Substitutions in a nanobody designed against Bacillus subtilis BrxC

The starting design was a 124-residue nanobody that sat against the monothiol bacilliredoxin BrxC using its three CDR loops and part of its framework. All structures and statements about binding here come from computation, not experiment. Residues are numbered sequentially along each chain, not by an antibody scheme.

Target sequence: MAKQLIQSEEEFKRIAEQEGVFVFLKHSTTCPISQAAFHEFDAFANQHEDVPAYYLQVQEARPLSNFIAETYGVKHESPQIFIIQNGEVKWHTSHSQITEAAIEQHLS

Starting design: EVQLLESGGGEVQPGGSLRLSCAASGFTVSSYVMSWYRQAPGKQREWVSIIFLDGRTVYAESVKGRFTISRDNAKNTLYLQMSSLRAEDTAVYYCARISKSSEYADYDDYEIYWGQGTLVTVKP

The two are predicted to dock like this:
Amino acid sequence: MAKQLIQSEEEFKRIAEQEGVFVFLKHSTTCPISQAAFHEFDAFANQHEDVPAYYLQVQEARPLSNFIAETYGVKHESPQIFIIQNGEVKWHTSHSQITEAAIEQHLS
Amino acid sequence: EVQLLESGGGEVQPGGSLRLSCAASGFTVSSYVMSWYRQAPGKQREWVSIIFLDGRTVYAESVKGRFTISRDNAKNTLYLQMSSLRAEDTAVYYCARISKSSEYADYDDYEIYWGQGTLVTVKP
């Protein structure tokens, strides 16, 4: 599996320094809407192993979740996915709108 | 008062089929995100499938291609059509209505209304 769990601001800062594109999911493990989003994200990551894919678990990493919202100026939601390209948010969406197809569409 | 009444469980041979029903009262099923969960003996309750307001469906990998979630708005009923059943599908199946807390932007703080469950047993 290409996806990687991250839990700290330090880990995220290293990831955010990379050039190119990566995807990042805020996941709430107890919520079925987030479970659905996670399955879409996992399908994406398996199909696109050349795109770094990361996620956090909101209940386990609230300081990181808040840091990301502050860093990019995007209101916290869960589930929430970002496409980050060259240090900037290229696209983000949340809840039921998180689909494999939507992520693929906005990569280009 | 919100109520969810599951039915349609029972014993079935491997490879068989069952349709579970969840009759809802006190709300309209098409106005909420609806889901099926299951709990096998000695295990934690696990998510099975979800249907969104717009009708899009998503399935846990273990059931994808074998189970179909649907709803009948005229009967105010949620369904789970199960086919190609396996021993590992043996569980109590629960209908769930998912609602987002009105005060929160995420689903960390959500309400789930559970049914009482219906037992599905896949015999060897």

Binder residues V33, Y37, W47, I50, F52 and I98 formed a hydrophobic surface around target P32, I33 and A36. Beside it, binder R56 made a salt bridge with target E40. In CDR3, Y107 and Y110 lay against target C31 and its neighbours, while D108 paired with target R62.

The first mutant, Y110L, replaced a tyrosine that touched target T30, C31 and P32 and hydrogen-bonded to the T30 backbone. Predicted affinity was about unchanged, so the starting design remained the running best. Leucine only grazed C31, but a new hydrogen bond from binder D106 to target S78 may have compensated.

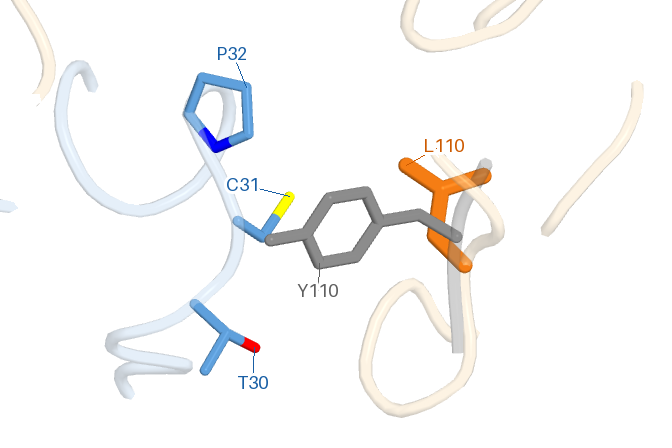
Y110L beside target T30, C31 and P32, with the old side chain gray, the new one orange and target residues blue. Each close-up shows one of several predicted models, with close polar atoms joined by dashes; the text counts only contacts that most of the models share.

F52Y added a hydroxyl to the CDR2 ring resting on target I33, A36 and S96. The mutant came out level in the prediction. Tyrosine kept I33 and S96 but lost A36, and its hydroxyl apparently found no partner.

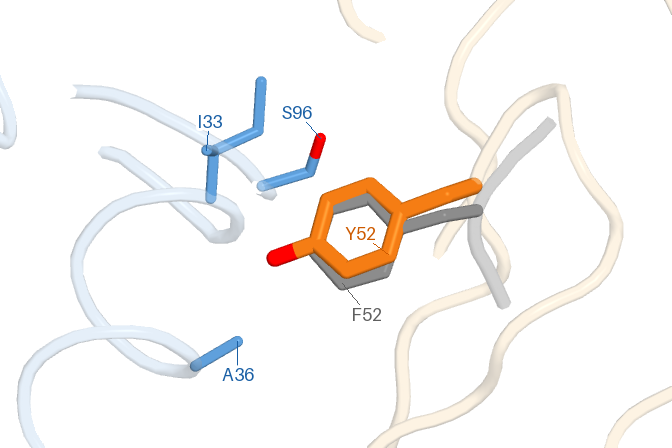
F52Y beside target I33, A36 and S96.

F52Q, I98Y, A105S and Y107D were made together. Binder F52, I98 and Y107 had covered the patch around target P32 and I33, while A105 brushed target K75 and E77. This mutant came out behind in the prediction. It could not be placed reliably on the target; lost hydrophobic packing is a plausible cause, though no single substitution can be blamed.

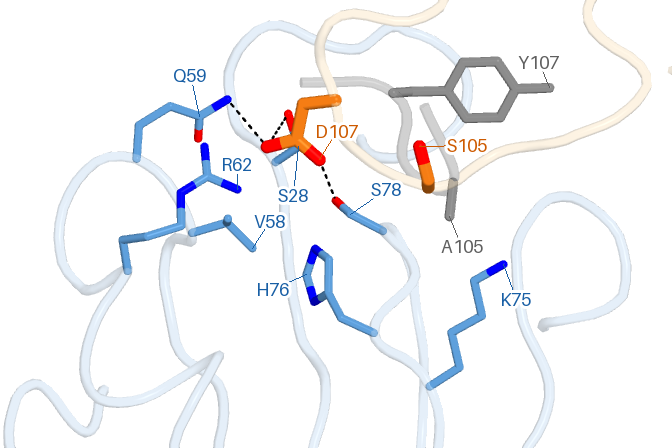
Y107D and A105S near target R62, K75, H76 and S78.

Y107L exchanged a ring touching target C31, I33 and H95 for an aliphatic side chain. Expected affinity hardly moved. Leucine made only glancing contact with target R62, but binder Y110 took over I33 and H95, perhaps covering the loss.

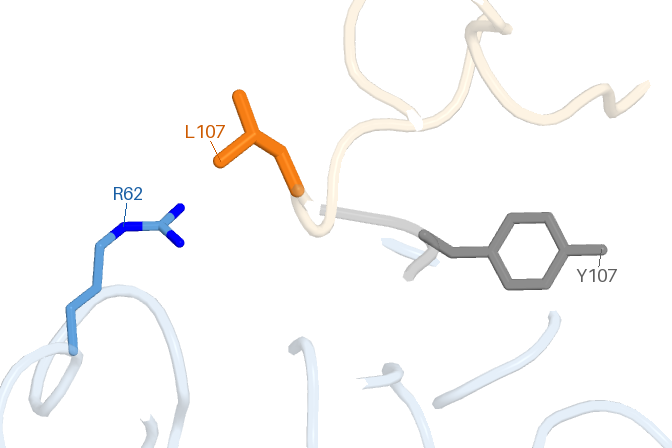
Y107L near target R62, with the old binder laid onto the new pose.

R56Q removed the CDR2 arginine that paired with target E40 and hydrogen-bonded to the target S96 backbone. The substitution was expected to reduce affinity slightly. No dependable pose emerged, so the loss of the salt bridge is only an inferred cause.

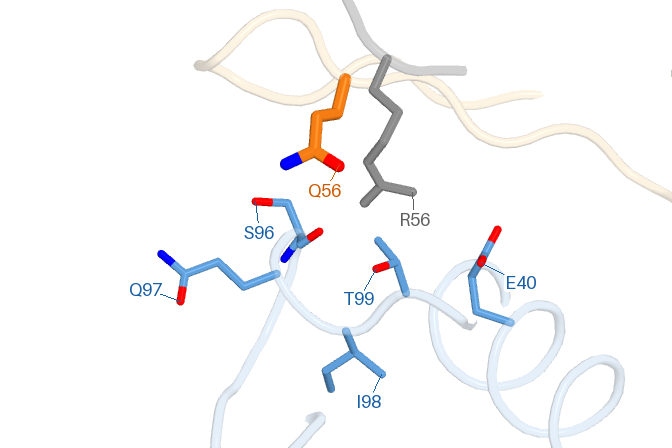
R56Q near target E40, S96 and T99.

Y110W put a larger ring in place of the tyrosine lying on target T30, C31 and P32. It came out ahead in the prediction and became the running best. Tryptophan lay against target C31, I33 and H95 and hydrogen-bonded to the S78 backbone, while binder I112 gained target P32. The broad indole may have spanned this partly nonpolar surface better in this pose.

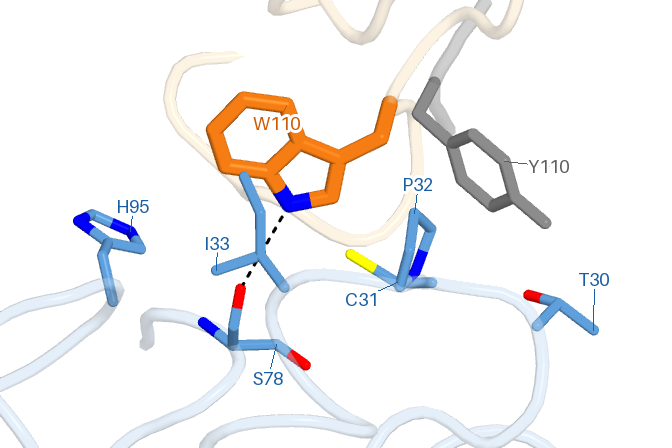
Y110W among target T30, C31, P32, I33, S78 and H95.

On that background, S102R altered a CDR3 serine with no lasting target contact. The prediction was much the same. Arginine found no partner either; binder Y104 gained target K75 and E77, while binder W110 lost target S78 and H95.

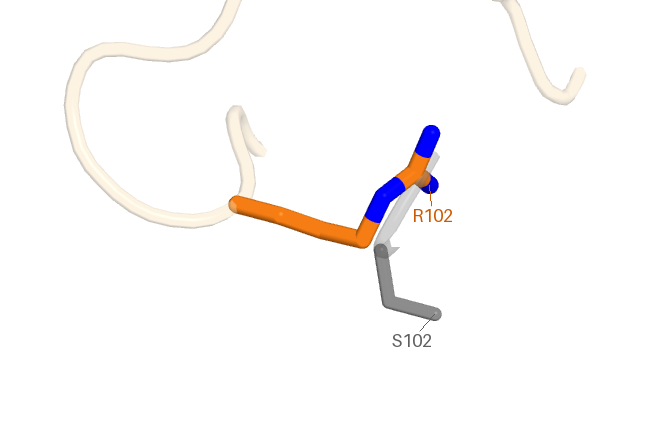
S102R, with the old binder laid onto the new pose and no target residue close enough to draw.

I98V trimmed one carbon from a side chain at the base of CDR3 that touched target P32 and I33. The change was expected to enhance affinity, and it joined W110 in the running best. Valine touched the same two residues, so the contacts do not explain the gain, although a smaller side chain may fit more easily.

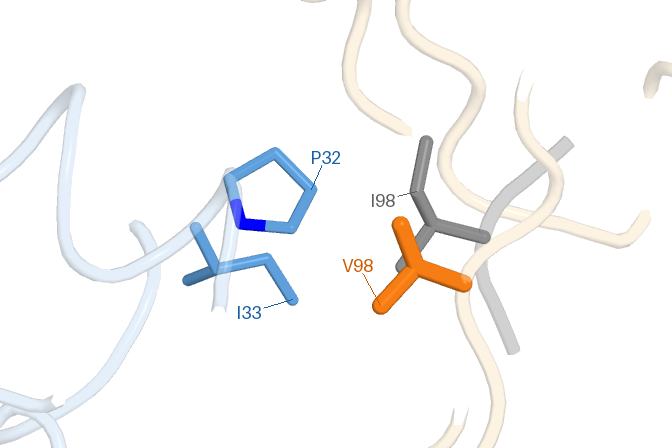
I98V against target P32 and I33.

Y107D was next made alone, at a tyrosine that by now had no steady hold on the target. The mutant fell behind in the prediction. Aspartate formed a salt bridge with target R62 and hydrogen bonds with H76 and S78, but binder V33 and W110 both lost target I33, and W110 also lost C31. The polar gains apparently did not repay the lost packing.

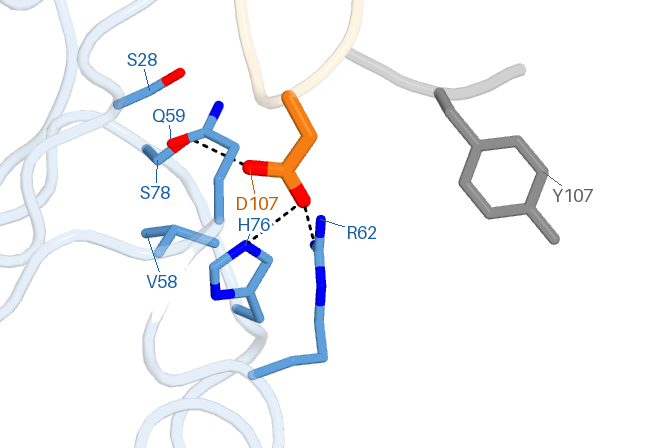
Y107D near target R62, H76 and S78, with the old binder laid onto the new pose.

S30G removed a CDR1 side chain that did not engage the target. Modelled affinity stayed about level. Glycine was likewise out of contact, suggesting that this position mattered little.

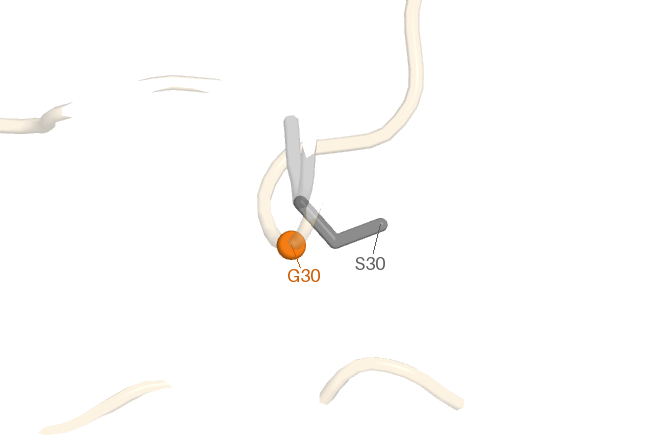
S30G, with no target residue close enough to draw.

Another mutant combined S35L, D108N, D109Q and W110D. Binder S35 had touched target P32, and D108 and D109 had engaged target E77, S78 and R62, while W110 covered target C31, I33 and H95. The combination was expected to reduce affinity greatly, and it gave no trustworthy pose. Placing a charge on the nonpolar patch was probably costly, but that effect was not isolated.

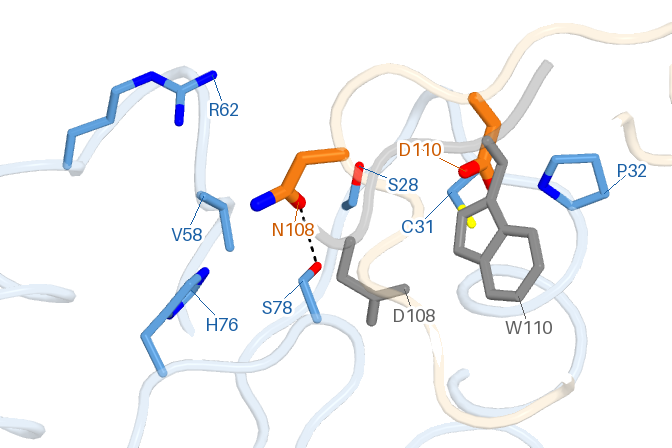
D108N and W110D near target C31, P32, R62 and S78, with the old binder laid onto the new pose.

D108E lengthened an aspartate that touched target E77 and hydrogen-bonded to the S78 backbone. It came out even with the running best in the prediction. Glutamate hydrogen-bonded to target H95 but sat near the like charge of E77, effects that may have cancelled.

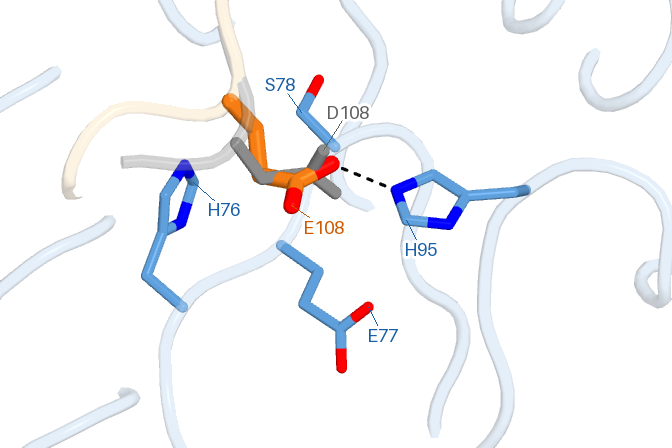
D108E beside target H76, E77, S78 and H95.

W110Y restored tyrosine where tryptophan contacted target C31, I33, S78 and H95. Predicted affinity was little changed, and W110 was retained. Tyrosine kept only C31, but the pose shifted and the backbone of binder S102 and E103 gained hydrogen bonds to target H95. The earlier advantage of tryptophan thus seemed to depend on the surrounding loop.

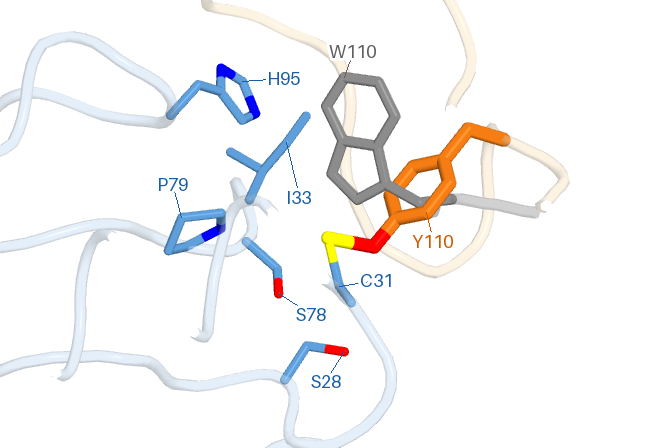
W110Y near target C31, I33, S78 and H95.

V98L enlarged the valine on target P32 and I33. The prediction put this mutant behind. Leucine kept both contacts, but binder V33 lost I33 and binder S35 lost P32. Together with I98V, this suggested a tight space in which extra bulk displaces neighbours.

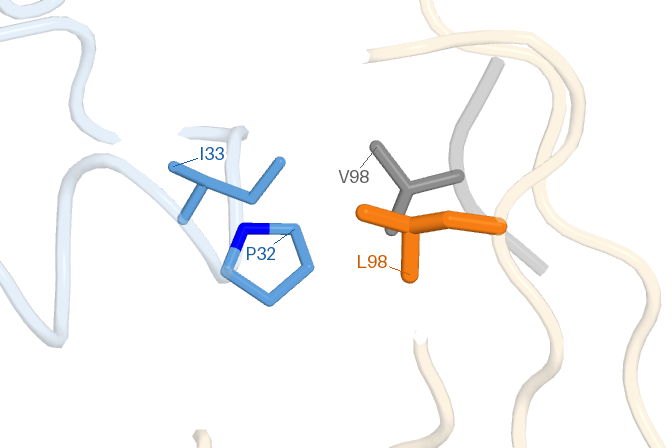
V98L against target P32 and I33.

D109G removed an aspartate that paired with target R62. No real change in affinity was expected. Glycine made no stable contact, but new salt bridges from binder K100 and D106 to target E77 and K75, respectively, may have made up the difference.

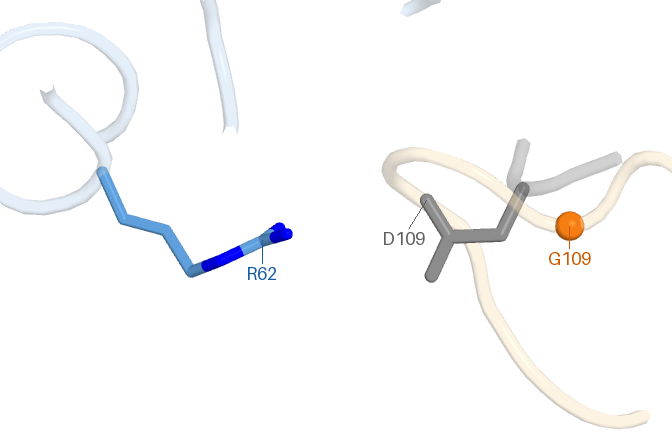
D109G near target R62.

K100R, Y104R, D108G and D109G together made CDR3 more positive. Binder K100 and Y104 had lacked steady contacts, whereas the aspartates engaged target E77, S78 and R62. The set was expected to reduce affinity. Binder R100 paired with target E77 but approached the like charge of target K75, and the glycines touched little. Repulsion or a looser loop may have contributed.

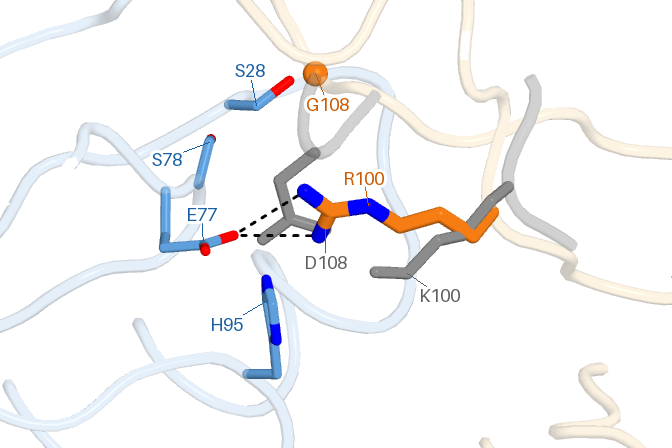
D108G and K100R near target S28, E77, S78 and H95, with the old binder laid onto the new pose.

F52H put a smaller, more polar ring where phenylalanine met target I33, A36 and S96. It came out behind in the prediction. Histidine kept only S96; since tyrosine had been tolerated, the nonpolar surface here appeared to favor a six-membered aromatic ring.

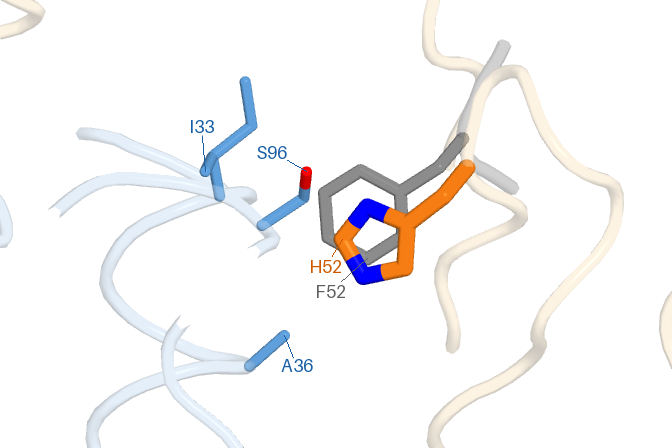
F52H beside target I33, A36 and S96.

K100R, Y107D, D109G and E111L were combined in CDR3, where of the four old residues only D109 had a steady contact, with target R62. The mutant came out slightly ahead in the prediction and became the running best. Binder R100, G109 and L111 made no lasting contacts, D107 lay against the like-charged target E77, and binder D106 picked up R62. These contacts do not explain the gain, which cannot be assigned to one substitution, and Y107D alone had been unfavorable.

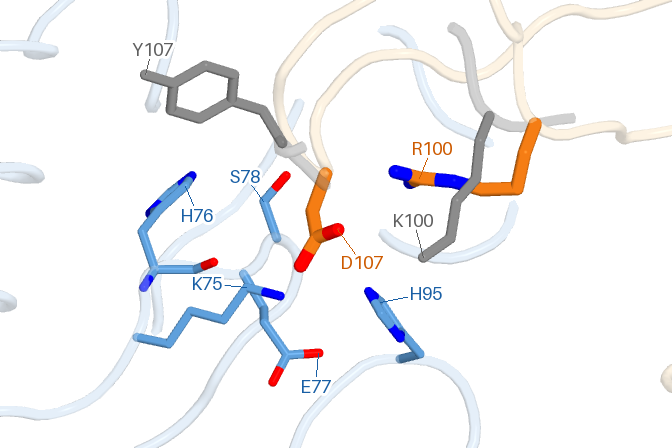
Y107D and K100R near target K75, H76, E77, S78 and H95.

That mutant was the best overall, carrying I98V, K100R, Y107D, D109G, Y110W and E111L. It came out far ahead of the starting design in the prediction, with an interface modelled at moderate confidence.

Final design: EVQLLESGGGEVQPGGSLRLSCAASGFTVSSYVMSWYRQAPGKQREWVSIIFLDGRTVYAESVKGRFTISRDNAKNTLYLQMSSLRAEDTAVYYCARVSRSSEYADDDGWLIYWGQGTLVTVKP

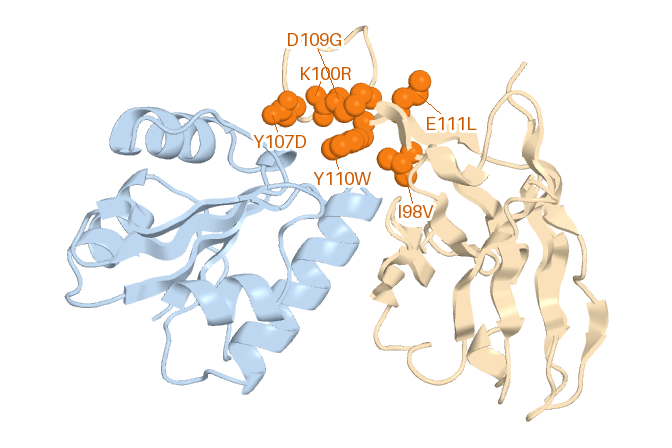
The final complex, with the target pale blue, the binder pale orange and side chains that differ from the start as orange spheres.

The predictions favored a close hydrophobic fit around target P32, I33 and A36, supplied largely by binder V33, Y37, W47, I50, F52 and V98. On the binder, they preferred phenylalanine or tyrosine to histidine at 52, compact valine to isoleucine or leucine at 98 and, slightly, arginine to glutamine at 56, opposite target E40. Tryptophan at binder position 110 suited target C31, I33 and H95, although tyrosine matched it in one background. An acidic CDR3 residue usually faced target R62, a role filled by binder D106 and D108 in the final design. The predictions argued against making the central hydrophobic positions polar, crowding binder position 98, or gaining peripheral polar contacts at the expense of packing on target I33.